# A minibinder against a putative pre-16S rRNA nuclease

A proline on a strand, with helices alongside it, marked this site on the putative pre-16S rRNA nuclease of *Corynebacterium glutamicum*. The binder was a helical protein of 71 residues. Nothing here was measured: all structures and effects on binding were predicted.

Target sequence: MKVSADTPGHDDPGPGRRLGLDVGTVRIGVAASDRDAKLAMPVETVPRETGFKGPDLADIDRLVAIVEEYNAVEVIVGLPTDLQGNGSASVKHAKEIAFRVRRRLTNAGKNIPVRLGDERLTTVVATQALRASGVSEKAGRKVIDQAAAVEILQTWLDARTRALEPQSTDTQDFDEKGNFPG

Starting binder: MSKLLYQINIAITILFNWKDFSPKEQENVKKLVKFFDEVLDTEEILKKFQKNSTLYLVLKKFKKIMKEVLK

Modelled complex:
Amino acid sequence: MKVSADTPGHDDPGPGRRLGLDVGTVRIGVAASDRDAKLAMPVETVPRETGFKGPDLADIDRLVAIVEEYNAVEVIVGLPTDLQGNGSASVKHAKEIAFRVRRRLTNAGKNIPVRLGDERLTTVVATQALRASGVSEKAGRKVIDQAAAVEILQTWLDARTRALEPQSTDTQDFDEKGNFPG
Amino acid sequence: MSKLLYQINIAITILFNWKDFSPKEQENVKKLVKFFDEVLDTEEILKKFQKNSTLYLVLKKFKKIMKEVLK
Repeated sequence: MKVSADTPGHDDPGPGRRLGLDVGTVRIGVAASDRDAKLAMPVETVPRETGFKGPDLADIDRLVAIVEEYNAVEVIVGLPTDLQGNGSASVKHAKEIAFRVRRRLTNAGKNIPVRLGDERLTTVVATQALRASGVSEKAGRKVIDQAAAVEILQTWLDARTRALEPQSTDTQDFDEKGNFPG
Repeated sequence: MSKLLYQINIAITILFNWKDFSPKEQENVKKLVKFFDEVLDTEEILKKFQKNSTLYLVLKKFKKIMKEVLK
């Protein structure tokens, strides 16, 4: 199964907030950035409802509403890989949500790119932090989802910033995307 | 993303959701935050970082959310 992520900074939509999504089978963690696209923060956890067939349900409706509420200019959906780096059933869920969100935004006349961002699951660290804070695993499930979304988005934002960073005369060239004007 | 930045973001995410925790868990989180607020001089810590760096902004947000929890 082919699995490929998008490149941060490539065809960049310019300044504005980004959303990050951690798509699970049961829940979707949501994060958003500041207007300068520098810092990812948690937003909420959305329960999954929409299947692979049939109409968009409340989860898709909510994600689109969050895009509108935050005036997001870009949405990054985490592309999970298994231990071998291969695609899995989770990849299909991520791609399905990305497709439905992209379709809804296009149908609303909005040119908001929906990207697939690379993801490595870090549940162990989040679980350890929850235990240290006295929060049960049950109460912390939404925290884990949101922390994953923050990680997905922050990784994208950091890579985007590097790709768009201006060059000094003593520094080597960026790749083809390094000349984004400020 | 640095390990420190990631750990602070996890902490922020826990605090962001604190009102959705059980009353006992809310009490535990509030006690932890109160302890850190009393022990750490977060304003002095913030002065040591470059303004508007990512870490500065994360720490500023962390300080703000701790204050919200303690209200």

The binder's first helix ran past that proline, target P42, and over the helical residues V125 to V150. Its second helix met the target around S133 and S136, and its fourth reached target L39 and M41. Each step edited the best design so far, the parent sequence, and was compared with it.

## The middle of helix 1

With T13N/I14S, predicted binding strength was far lower than for the parent sequence. Binder T13 had nestled among target P42, V143, Q146 and A147, while I14 had covered A129 and L130. The variant could not be placed reliably. More polar side chains probably suited these largely hydrophobic surfaces poorly, though the two edits could not be separated.

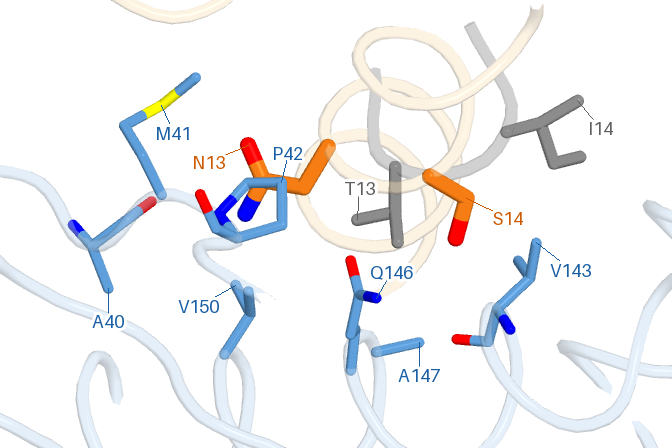
T13N/I14S laid onto the earlier pose near target P42, V143, Q146 and A147, with old side chains gray, new ones orange and target residues blue. The close-ups each come from a single predicted structure, whose polar contacts are dashed; the text follows the consensus of the predictions, so the two can differ.

## Helix 2 and the target's S133

When L32F was applied, the modelled interaction strengthened, and the edit was carried forward. The leucine on helix 2 had touched only target S133, whereas the ring also reached A132. Binder V29 gained a backbone-to-backbone hydrogen bond with S133, and F21 picked up target A139. The larger side chain seemed to seat this flank more snugly.

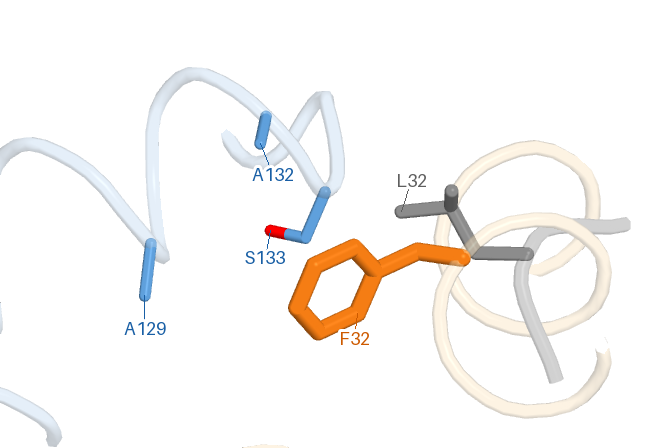
L32F beside target A129, A132 and S133, with the old binder laid onto the new pose.

The binder with F32V was expected to bind far less avidly than the parent sequence. Valine kept no consistent hold on target A132 or S133, and the V29 hydrogen bond disappeared. Valine, leucine and phenylalanine thus ranked in order of size, suggesting that reach mattered here.

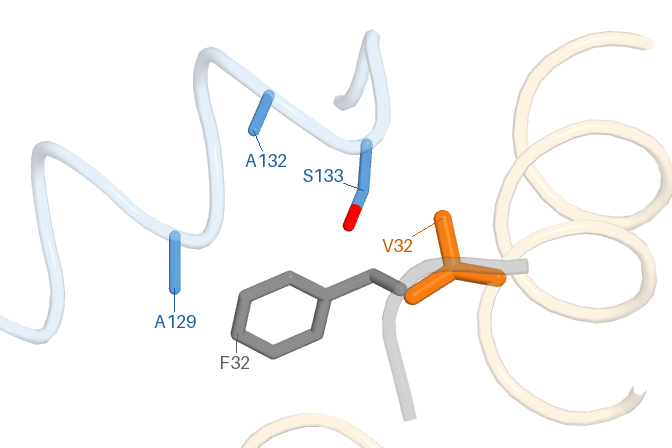
F32V beside target A129, A132 and S133.

## Polar contacts with Q146 and S136

N17D came out as strongly unfavorable for predicted binding. On helix 1, N17 had rested against target V143 and hydrogen-bonded to Q146, and the variant had no dependable pose. Aspartate is nearly the same shape, so the likely cause was the loss of the amide donor or a charge placed against a hydrophobic residue.

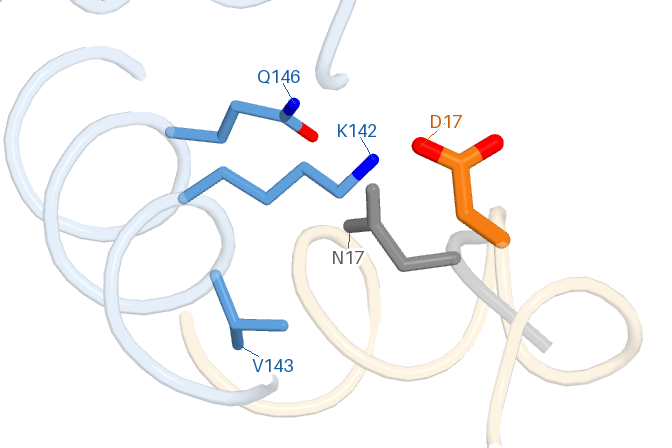
N17D laid onto the earlier pose near target K142, V143 and Q146.

In the presence of E25A/L57E, computed binding appeared greatly diminished. Binder E25, on helix 2, had lain along target V135 and hydrogen-bonded to both the backbone and side chain of S136. L57, on helix 4, had only grazed target K38 and L39. No trustworthy complex emerged. Alanine cannot make those side-chain bonds, which made it the likelier cause, but it was not tested alone.

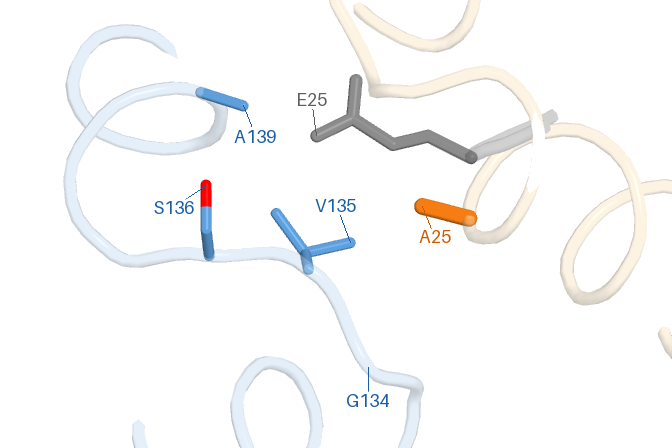
E25A near target G134, V135, S136 and A139.

For I12W/E25D, the short version was likely much worse binding. Again the placement was uncertain. Aspartate kept the charge but may have been too short to reach target S136. Equally, tryptophan may have crowded target M41, which I12 had contacted from helix 1.

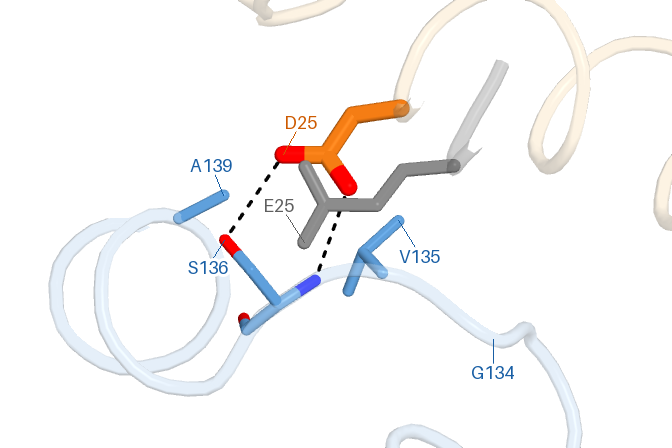
E25D near target G134, V135, S136 and A139.

## Helix 1 from D158 to the strand

Predicted binding strength for the L5K variant was higher than for the parent sequence, and the lysine was kept. Near the start of helix 1, leucine had merely brushed target Q154 and D158. Lysine formed a salt bridge with D158, apparently a better use of this polar edge.

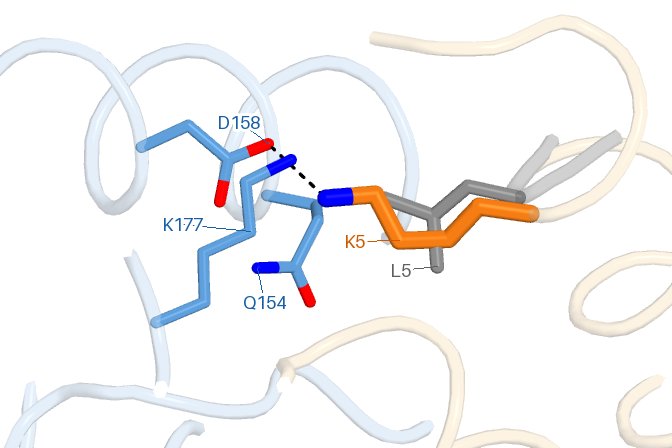
L5K near target Q154, D158 and K177.

With F16M/K60S applied, the modelled interaction weakened sharply. Binder F16 had spread over target P42, V43 and Q146, but methionine retained only P42. Position 60, on helix 4, had no persistent contact before or after. That pointed to the lost ring, although an indirect effect of K60S remained possible.

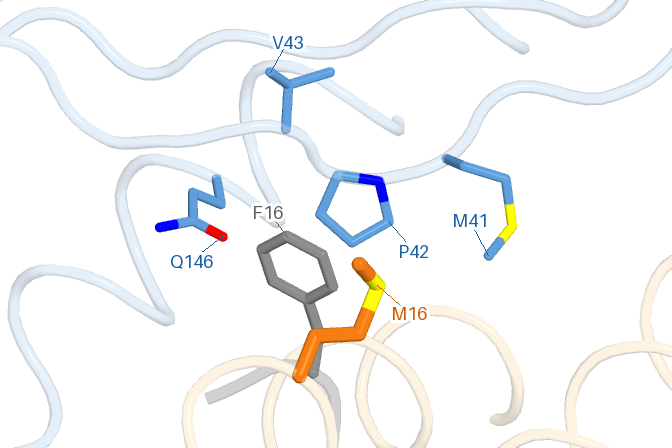
F16M near target M41, P42, V43 and Q146.

The binder with N9L/F16H was expected to bind far more avidly, and it became the parent sequence. On helix 1, leucine kept the asparagine's contact with target V150 and added Q154. Histidine preserved a ring against target P42 and V43 and hydrogen-bonded to the V43 backbone, which phenylalanine's side chain cannot do.

Elsewhere, binder M1, I12 and I14 picked up target E151, P42 and A129, respectively, while Y6 lost its hydrogen bond to the backbone of target T122. Both edits made chemical sense, but their shares of the gain were unknown.

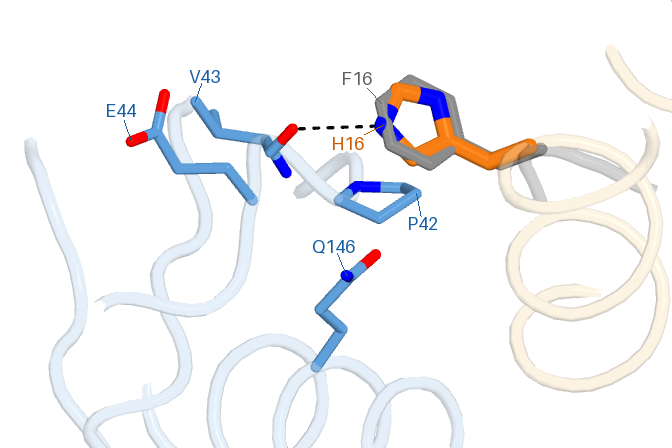
F16H near target P42, V43, E44 and Q146.

## Across helices 1 and 2

L9I/I14Q/F21L/E25Q proved strongly unfavorable for predicted binding. I9 lost target Q154, and Q14 left A129 and L130 for V143. In the loop between the helices, F21 had covered target V135, A139 and V143, whereas leucine only skimmed V143. Q25 lost the hydrogen bonds to target S136. Binder M1 also came away, and I10 shifted from target V125 toward A129. With so much changed, no single edit could be blamed.

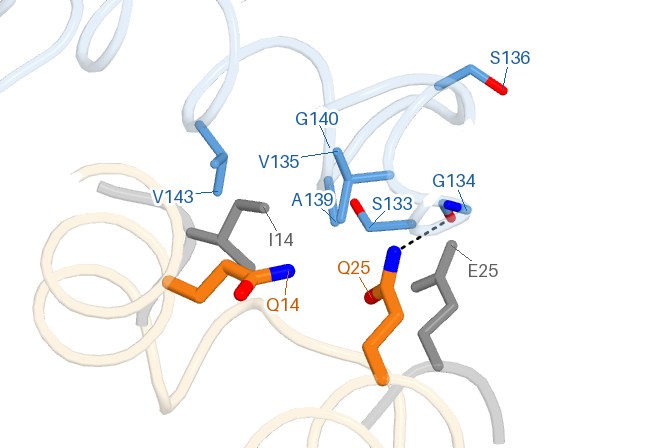
E25Q and I14Q near target S133, V135, S136, A139 and V143.

## The N-terminal end and helix 4

In the presence of Y6L/I45N/N52D/T54V, computed binding appeared enhanced, and all four edits were retained. L6 touched target V125 and E151, just as the tyrosine had after losing T122. Position 45, on helix 3, and position 52, in a loop, stayed off the interface. On helix 4, V54 added faint contacts with target Q154 and D158 to an existing one with K38. The contacts did not really explain the gain.

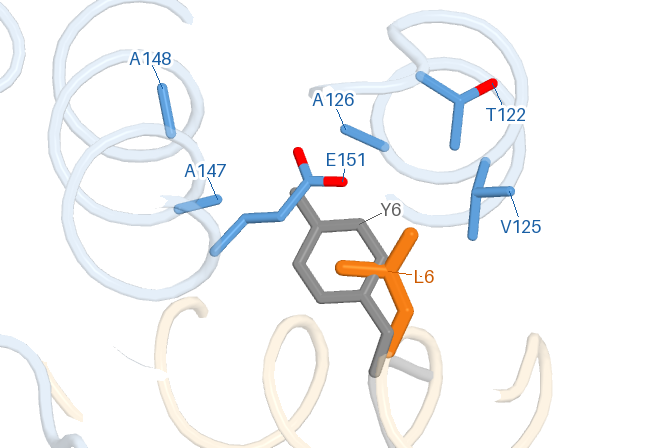
Y6L near target T122, V125, A126 and E151.

For M1D, the prediction in brief was worse binding. The terminal methionine had leaned against target E151 and Q154, and aspartate made no lasting contact. It was shorter, and its charge may have been repelled by E151.

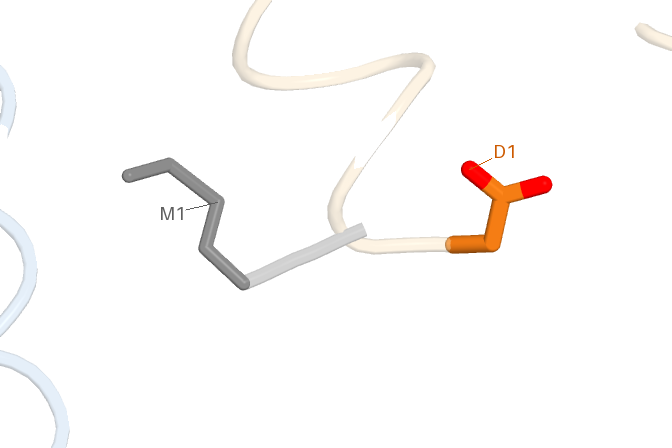
M1D, with the old binder laid onto the new pose and no target residue near enough to draw.

Predicted binding strength for the L57M variant was about level with the parent sequence, so leucine stayed. Methionine exchanged a glancing touch on target L39 for firmer contact with K38, to no evident benefit at this margin of the site.

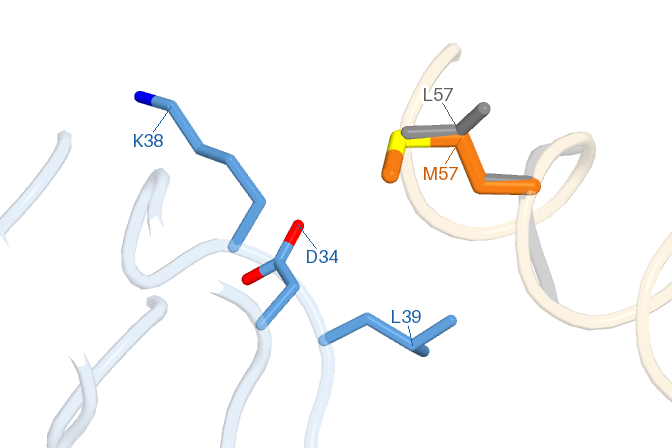
L57M near target D34, K38 and L39.

## Around P42 and V150

On applying T13L/H16E, the modelled interaction weakened greatly. L13 kept target P42, Q146 and A147 but lost V143. E16 hardly reached P42 and lost both the V43 contact and its backbone hydrogen bond. Binder L9 also let go of target V150, and I12 of M41 and P42. Losing the ring, adding bulk at position 13, or both may have unseated helix 1.

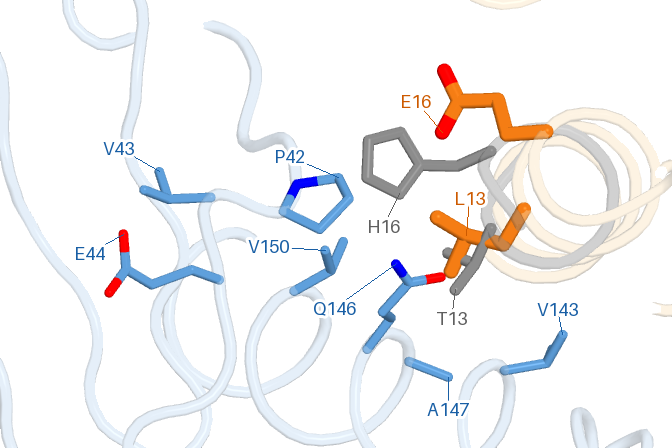
T13L/H16E near target P42, V43, V143, Q146 and A147.

The binder with T13V was expected to bind about as avidly as the parent sequence, which kept its threonine. Valine held the same target residues, P42, V143, Q146 and A147, and added V150. The two side chains share a compact, beta-branched shape, so shape probably counted for more than the hydroxyl.

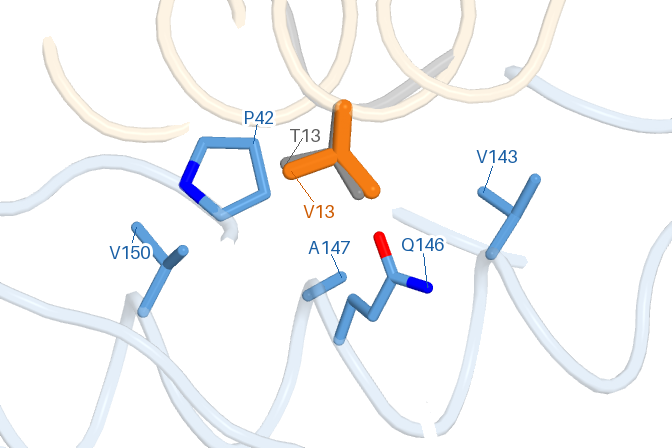
T13V among target P42, V143, Q146, A147 and V150.

L6F/L9R/I14L/V58E was strongly unfavorable for predicted binding. F6 traded target E151 for A126. R9 kept target V150 and Q154 and formed a salt bridge with E151. L14 left target A129, kept L130 and added S133, V135 and V143, while E58 still touched target L39, now with a charged side chain.

Meanwhile binder K5 lost its bridge to target D158, M1 lost Q154, and I10 slid from V125 toward A129. Helix 1 seemed to have shifted, and the new contacts did not compensate.

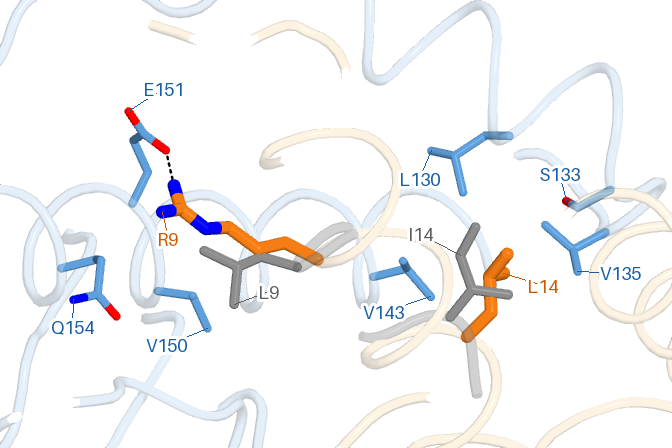
I14L and L9R near target L130, V135, V143, V150, E151 and Q154.

## What the target favored

The best design carried L5K/Y6L/N9L/F16H/L32F/I45N/N52D/T54V. It had a confidently modelled interface and was predicted to bind far better than the starting binder.

Final binder: MSKLKLQILIAITILHNWKDFSPKEQENVKKFVKFFDEVLDTEENLKKFQKDSVLYLVLKKFKKIMKEVLK

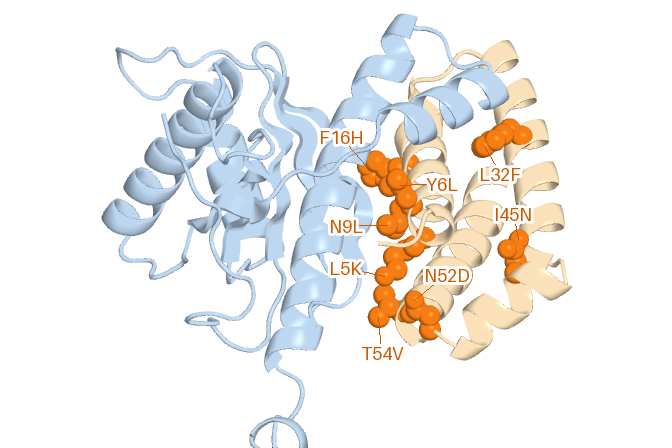
The final complex, with the target pale blue, the binder pale orange and side chains differing from the start as orange spheres.

The predictions favored a largely hydrophobic face on helix 1: binder L6, L9, I10, I12 and I14 against target V125, A126, A129, L130, V150 and M41. Beside target P42, they favored a compact threonine or valine at position 13 and a ring at 16, where histidine could also bond to the target's V43 backbone. On the flank, the best design placed F21 over target V135 and F32 against A132 and S133.

The favored polar residues had specific partners: binder K5 with target D158, N17 with Q146, and E25 with S136. Methionine suited position 1, and position 57 accepted leucine or methionine.

The clearest things to avoid, by prediction, were aspartate at binder positions 1 and 17 and a side chain as short as valine at 32. Replacing E25, I14 or F21, or removing the ring at 16, also accompanied large predicted losses, though always alongside other edits.